The target is competence protein ComFB from Bacillaceae.

Target sequence: MIVNAMERIMKDLLDEYQNRLQLTCTCNECLDDILALTLNKTEPRYVTKEEKIMFIKAEFVDKQEMTSLLVKLAECAKIVSDRPLCQKQQKRNDSNHLSYL

Starting nanobody, numbered sequentially along the chain: QVQLQESGGGLVQAGGSLRLSCAASGHTSLIKMVGWFRQAPGKEREFVGAIVIILDVASYADSVKDRFTISRDNAKNTVYLEMNNLKPEDTAVYYCAATLELSSEFARAEVYAYWGQGTQVTVSS

Structure prediction before any mutation:
């Protein structure tokens, strides 16, 4: 079974930096929207064994590439925070058919 | 508009330390990233390091990693480059640069819209 290592890596970064991203909604739907947007801007890193994800993650330690991932995450977090599409927010936003996904 | 002014350059012996300052004025609350670049005579300008303001995260070129540190003082609108264990190959004019937009290409000079005039750092052997 193949897995994109970046899914786990990006979820871990979102969890770690969540408080710095000034999110307006932290429900699972909004967090998943942020992850999906960010992953669509990120080169995938497929592995055939889940234990290899740690080796991919180690490639980013102390590198400019980690900061680049965080910047992309921050950009996508702003997109979702400016216009949440989750059900909790849809009572206040009649334009729910517009989607950034 | 943003204006940047570097200071703190000078002559130092190899193994020594300097701290450069990048003082920002104007619409400083709009700055998203501050970068440090350097240019030695006859060489291309090269990336030294950058700080992403909202994340409070800094990243560095491999040649200066573990020797240089970027920090900031929000009250003074100033970003610092602390340079330790300086080597003669660190001799260059050092520039700070700023952009009002986040970019994952923070190591590329073309991303930065605002530049200081530079400060000379000379490391004698």
């Amino acid at each position: 079974m193949i897995v994109n290592a970046m899914e786990r890596i990006m979820k871990d970064l979102l969890d770690e930096y969540q408080n710095r991203l000034q999110l307006t909604c932290t429900c699972n739907e909004c967090l998943d929207d942020i992850l999906a947007l960010t992953l669509n801007k990120t080169e995938p890193r497929y592995v055939t064994k889940e234990e290899k994800i740690m080796f991919i993650k180690a490639e980013f330690v102390d590198k400019q590439e980690m900061t680049s991932l965080l910047v992309k995450l921050a950009e996508c977090a702003k997109i979702v925070s400016d216009r949440p599409l989750c059900q909790k927010q849809q009572k206040r936003n009649d334009s729910n058919h517009l989607s950034y996904l | 508009q943003v204006q940047l002014q570097e200071s703190g350059g000078g002559l130092v012996q190899a193994g020594g330390s300097l701290r450069l300052s990048c003082a920002a004025s104007g619409h400083t609350s709009l700055i998203k990233m501050v970068g440090w670049f350097r240019q030695a005579p006859g060489k291309e300008r090269e990336f030294v390091g950058a700080i992403v303001i909202i994340l409070d995260v800094a990243s560095y070129a491999d040649s200066v990693k573990d020797r240089f540190t970027i920090s900031r003082d929000n009250a003074k609108n100033t970003v610092y480059l602390e340079m330790n264990n300086l080597k003669p190959e660190d001799t260059a004019v050092y520039y700070c640069a700023a952009t009002l937009e986040l970019s994952s290409e923070f190591a590329r000079a073309e991303v930065y819209a605002y530049w200081g005039q530079g400060t000379q750092v000379t490391v004698s052997s």

All structures and binding outcomes here are computed predictions, not measurements.

## Candidate 1

Problem: True or false: D56->N, in the binder's CDR2, strengthens predicted binding.

Solution: False; predicted binding gets much weaker. D56 only grazes the target's R20, yet with asparagine the model cannot place the binder reliably. The edit removes a negative charge beside an arginine, so a lost attraction may be responsible. The starting design remains the parent sequence.

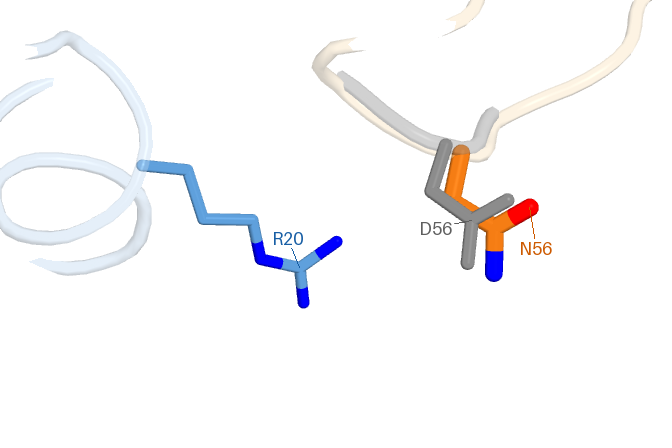
D56->N beside the target's R20, with the old side chain in gray, the new one in orange and the target in blue. Dashes in these pictures mark polar contacts in a single prediction; only those that persist from model to model count as bonds in the text.

## Candidate 2

Problem: Should the CDR3 variant S103->D/A109->P be expected to bind worse than the parent sequence?

Solution: Yes, far worse in the prediction. The binder's S103 brushes the target's V71 and E75, while A109 makes no lasting contact. The variant has no dependable docked position, and this pairing cannot tell us which edit is responsible. Neither is kept.

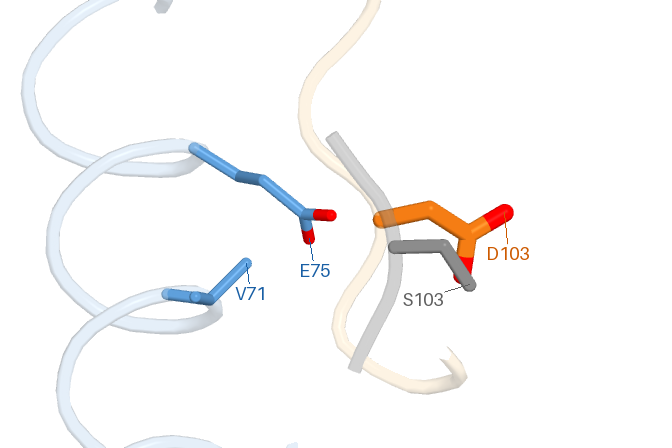
S103->D with the target's V71 and E75.

## Candidate 3

Problem: Does L102->Y/A109->P, also in CDR3, weaken the modelled interaction?

Solution: No, the modelled interaction tightens. L102 only skims the target's V71, A74 and E75, whereas tyrosine rests against all three, plausibly because its broad ring covers more of the helix. Position 109 still has no regular contact.

The interface shifts elsewhere too. The binder's K32, M33 and I54 gain contacts with the target's K78, V71 and L21, respectively. Its F47 leaves Q64, its V52 leaves V71, and its K65 loses a hydrogen bond to the backbone of the target's D62. Credit belongs to the pair for now, and both edits enter the parent sequence.

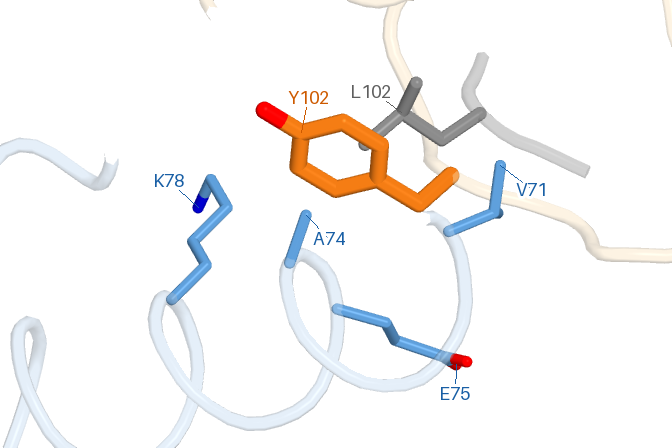
L102->Y with the target's V71, A74, E75 and K78.

## Candidate 4

Problem: Is Y102->K worth making in the binder?

Solution: Probably not; binding is predicted to fall sharply. Y102 lies across the target's V71, A74 and E75, and with lysine no convincing complex emerges. Although lysine could in principle pair with E75, its thin, charged chain is likely a poor cover for valine and alanine. Y102 stays.

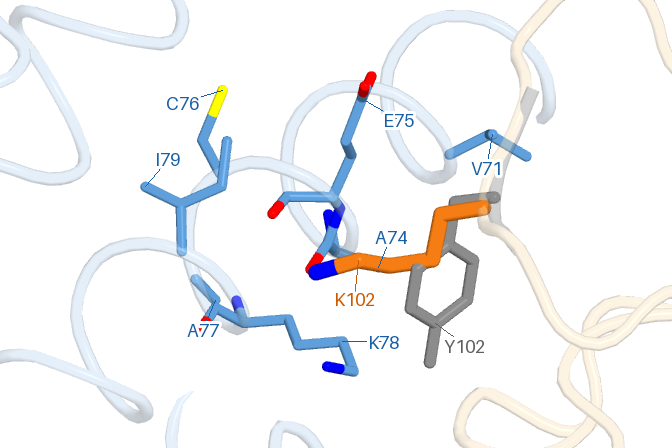
Y102->K laid onto the earlier design's pose, with the target's V71, A74, E75, K78 and neighbors.

## Candidate 5

Problem: Is S104->A, in CDR3, expected to increase affinity?

Solution: No; a large decrease is expected. Alanine touches the target's K72 just as serine does, though the binder's L55 loses its packing against R20. Serine's hydroxyl may help shape the loop or suit the polar surroundings, but the contacts do not explain so large a drop. The edit is discarded.

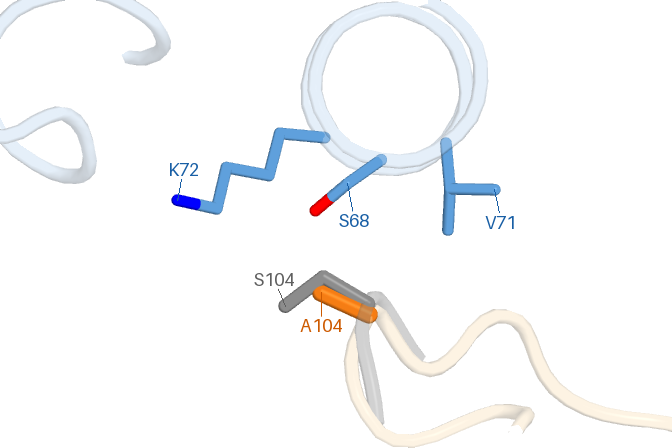
S104->A with the target's S68, V71 and K72.

## Candidate 6

Problem: Is S104->R a gain, a loss or neutral for predicted binding?

Solution: A large predicted loss. Serine sits against the target's K72, while the arginine variant finds no trustworthy placement. A long, positive side chain here could both crowd the helix and repel that lysine. S104 stays.

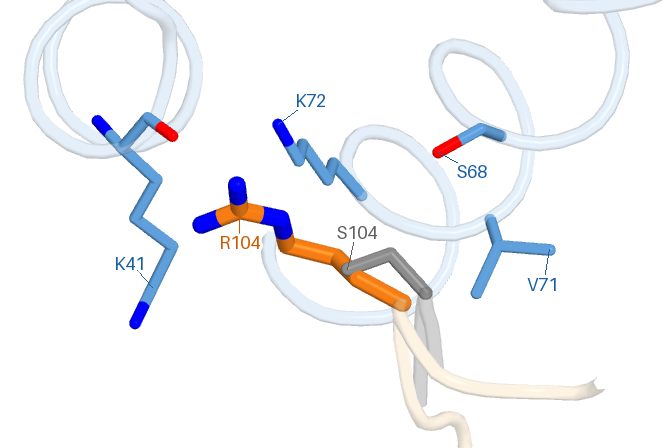
S104->R laid onto the earlier design's pose, with the target's K41, S68, V71 and K72.

## Candidate 7

Problem: True or false: S59->W, in CDR2, improves predicted binding.

Solution: False; predicted binding weakens greatly. Serine contacts the target's T67, and tryptophan meets Q64 instead. The binder's V57 picks up T67, but its M33, L55 and F106 lose packing against V71, R20 and S68, respectively. Such scattered losses suggest that the bulky ring nudges the whole binder out of its fit. The parent sequence is unchanged.

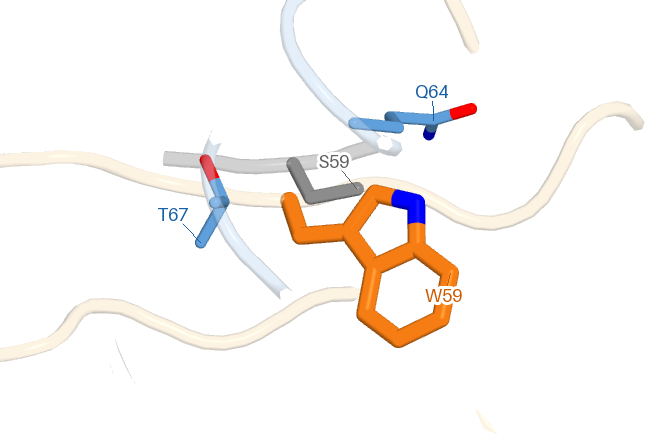
S59->W with the target's Q64 and T67.

## Candidate 8

Problem: Should we expect the reversal Y102->L to bind worse than the parent sequence?

Solution: Yes, it is predicted to bind much worse. Without the ring against the target's V71, A74 and E75, the binder's position becomes uncertain. This variant is the starting design plus P109, so proline alone does not account for candidate 3's gain. Tyrosine matters, at least alongside that proline, and it stays.

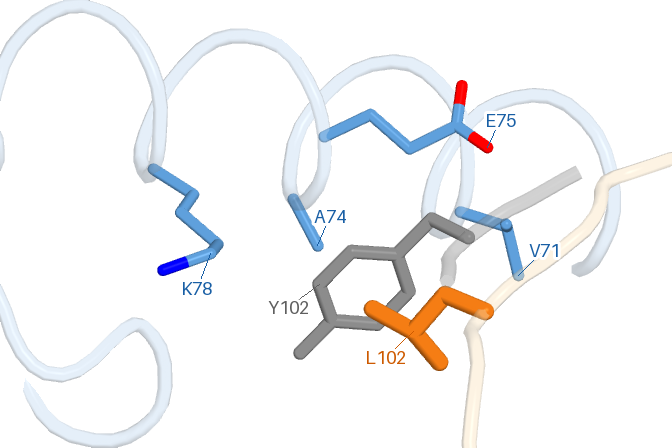
Y102->L with the target's V71, A74, E75 and K78.

## Candidate 9

Problem: Does V57->M/S103->Y, spanning CDR2 and CDR3, weaken the predicted interaction?

Solution: Yes, it weakens the predicted interaction severely. The binder's V57 nestles against the target's Y17 and L70, and S103 lightly touches V71. With both enlarged, the model settles on no reliable arrangement. Crowding is plausible at either site, so neither edit can be singled out. Both are dropped.

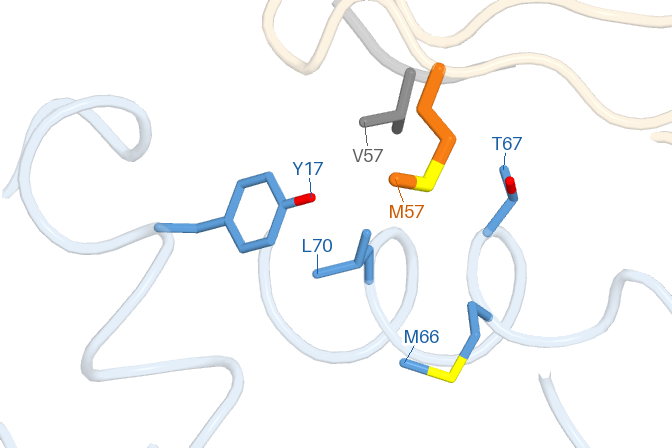
V57->M with the target's Y17, M66, T67 and L70.

## Candidate 10

Problem: Would A58->K/Y102->L be worth trying?

Solution: Probably not; a steep fall in binding is predicted. In the parent sequence, the backbone of CDR2's A58 hydrogen-bonds to the target's T67, and Y102 covers V71, A74 and E75. The variant cannot be docked with confidence. Since Y102->L does this by itself, we learn little about lysine at 58. Neither edit is kept.

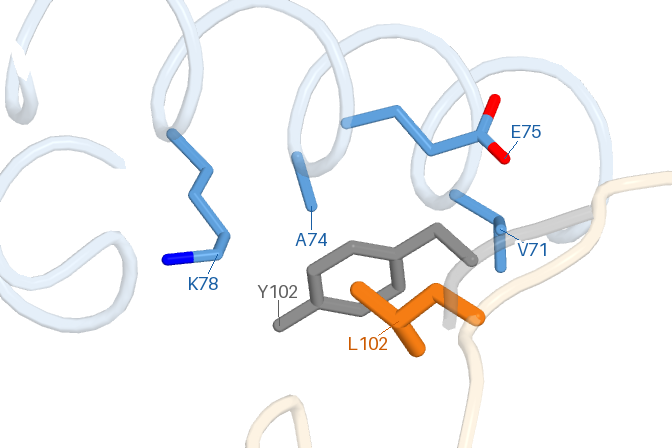
Y102->L, one of the two edits, with the target's V71, A74, E75 and K78.

## Candidate 11

Problem: Is S103->N expected to raise the binder's affinity?

Solution: No; essentially no change is expected. Serine and asparagine both make only glancing contact with the target's V71. One small, neutral, polar side chain seems to serve as well as another at this edge of the interface. The parent sequence keeps serine.

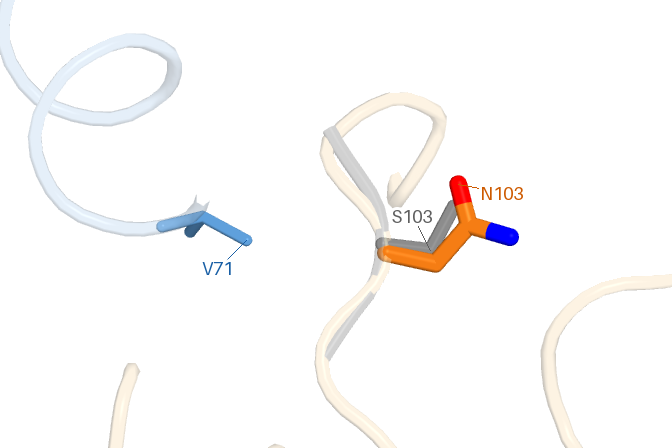
S103->N with the target's V71.

## Candidate 12

Problem: How would you label S103->D for predicted binding: gain, loss or neutral?

Solution: A predicted gain. Aspartate grazes the target's V71 just as serine does, while the binder's F106 gains contact with Q64. Because the similarly sized asparagine changes little, the negative charge may be what helps, perhaps by adjusting the loop, though no salt bridge appears.

Candidate 2 differs from this variant only in having leucine at 102, which shows how much an edit's result can depend on its neighbors. D103 joins the parent sequence.

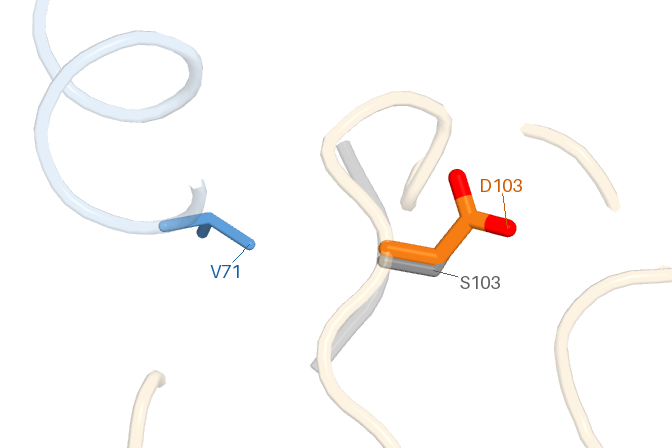
S103->D with the target's V71.

## Candidate 13

Problem: True or false: V57->F tightens binding in the model.

Solution: False; modelled binding is far weaker. Valine fits against the target's Y17 and L70, but phenylalanine leaves the binder without a credible pose. Both are hydrophobic, so size or shape is the likely problem, a reading also consistent with methionine in candidate 9. V57 stays.

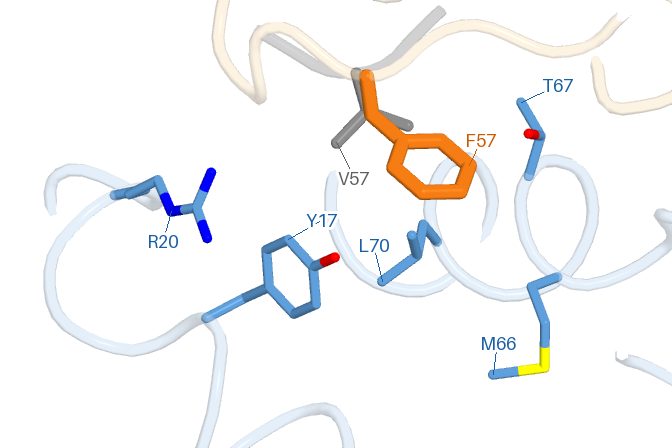
V57->F with the target's Y17, R20, M66, T67 and L70.

## Candidate 14

Problem: In deciding what to keep, should we expect S104->T to bind worse than the parent sequence?

Solution: Yes, worse in the prediction. Serine now contacts the target's S68 and K72, and threonine adds V71. The binder's S59 also reaches K63, but L55 loses its packing against R20, as it does with alanine at 104. Keeping the hydroxyl may soften the loss, while the extra methyl may shift the binder. More contacts need not mean a better fit, and serine stays.

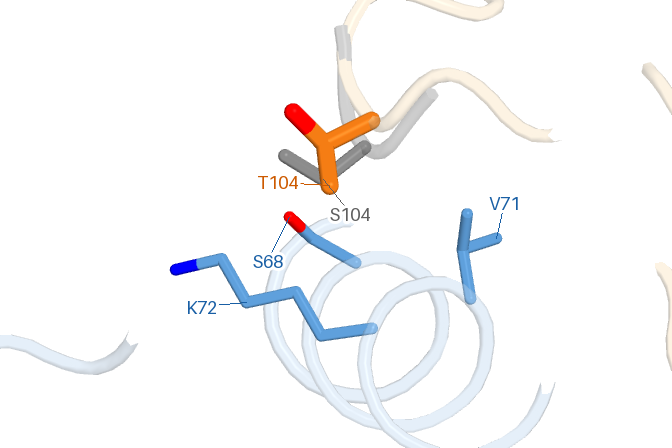
S104->T with the target's S68, V71 and K72.

## Candidate 15

Problem: Does L55->S, in CDR2, weaken the computed interaction?

Solution: Yes, the computed interaction weakens drastically. L55 sits among the target's Y17, R20, L21 and L70, and its backbone hydrogen-bonds to R20. With serine, the model finds no secure placement. A small polar residue presumably leaves this largely hydrophobic patch unfilled. Leucine is retained.

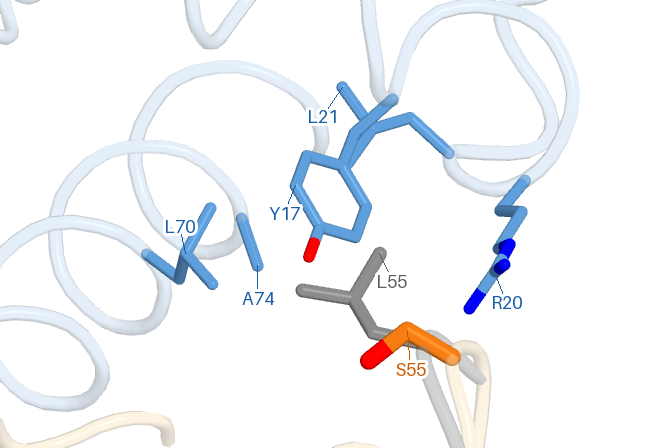
L55->S laid onto the earlier design's pose, with the target's Y17, R20, L21, L70 and A74.

## Candidate 16

Problem: What about I54->V, next door in CDR2: is it worth it?

Solution: Probably not; binding is predicted to drop a long way. Isoleucine leans on the target's L21, whereas valine, one carbon smaller, contacts the polar loop residue Q22 instead. The binder's S59 and F106 both lose Q64. The reach to L21 may therefore help seat the rest of the interface. I54 stays.

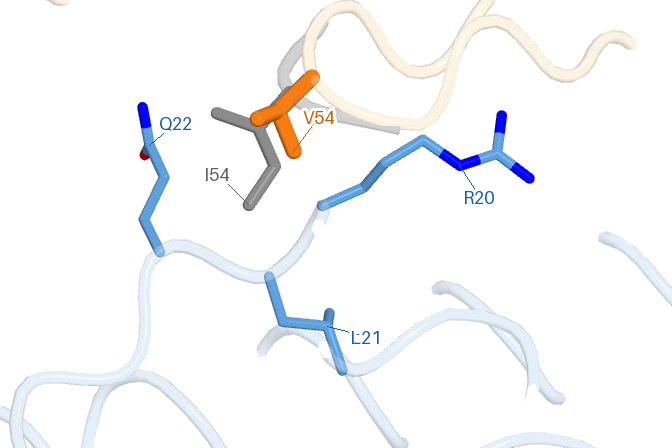
I54->V with the target's R20, L21 and Q22.

## Candidate 17

Problem: Is S59->T expected to increase the binder's affinity?

Solution: Yes, an increase is expected. Threonine keeps serine's contacts with the target's Q64 and T67, adds K63, and forms a hydrogen bond to the backbone of Q64. Unlike tryptophan, it seems to add just enough bulk while retaining a hydroxyl.

These additions apparently outweigh two costs: the binder's F106 loses contact with the target's V71, and the binder's framework D62 comes close to the target's like-charged D62. T59 is carried forward.

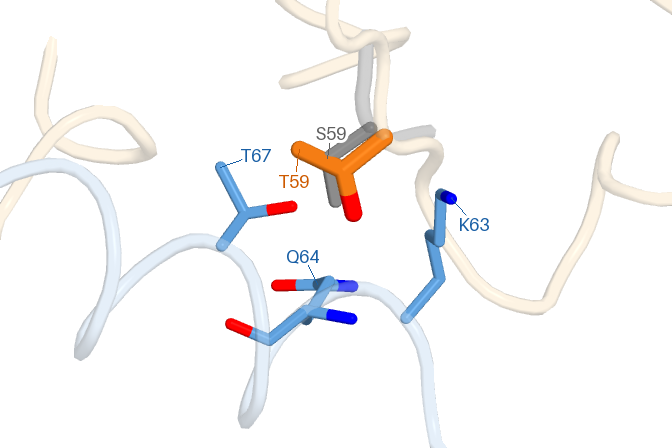
S59->T with the target's K63, Q64 and T67.

## Candidate 18

Problem: Label L30->S, in CDR1, as a gain, a loss or neutral for predicted binding.

Solution: Neutral in the prediction. Neither leucine nor serine makes lasting contact with the target, which probably explains why so different a side chain matters so little. The parent sequence keeps L30.

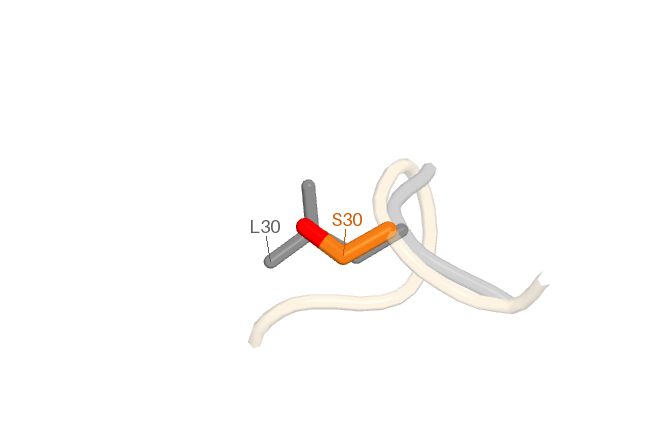
L30->S, with no target residue close enough to be drawn.

## The resulting design

The best design is candidate 17, carrying S59->T/L102->Y/S103->D/A109->P. Its interface is modelled with confidence, and it is predicted to bind far better than the starting nanobody.

Final sequence: QVQLQESGGGLVQAGGSLRLSCAASGHTSLIKMVGWFRQAPGKEREFVGAIVIILDVATYADSVKDRFTISRDNAKNTVYLEMNNLKPEDTAVYYCAATLEYDSEFARPEVYAYWGQGTQVTVSS

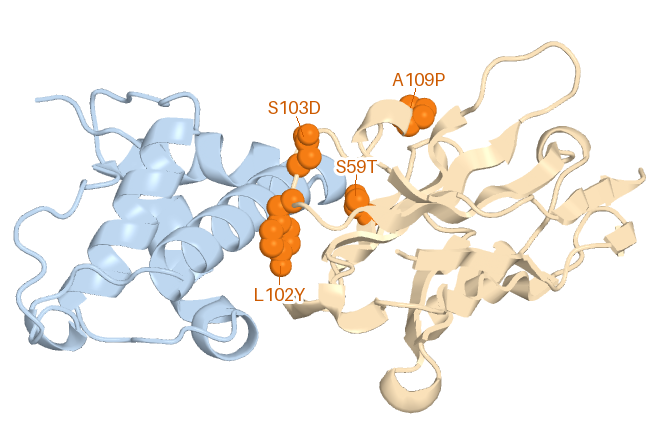
The whole final complex, with the target in pale blue, the binder in pale orange and the side chains that differ from the start as orange spheres.

## What this target wants

The predictions favor closely fitted hydrophobic side chains in CDR2 against the target's Y17, R20, L21 and L70: isoleucine at 54, leucine at 55 and compact valine at 57. They also favor aspartate at 56 near the target's R20, and threonine at 59, small and able to hydrogen-bond to the backbone of the target's Q64.

In CDR3, they favor tyrosine at 102 across the target's V71, A74 and E75, aspartate at 103 when that tyrosine is present, and serine at 104 against the target's S68 and K72. The binder's F106 covers Q64, T67 and S68, and its K32 and M33 meet K78 and V71, although these three positions go untested. P109 is carried along without a demonstrated benefit of its own.

The predictions argue against shrinking the binder's 54 or 55, neutralizing 56, putting large rings at 57 or 59, giving up the ring at 102, and replacing serine at 104, even with its close relatives.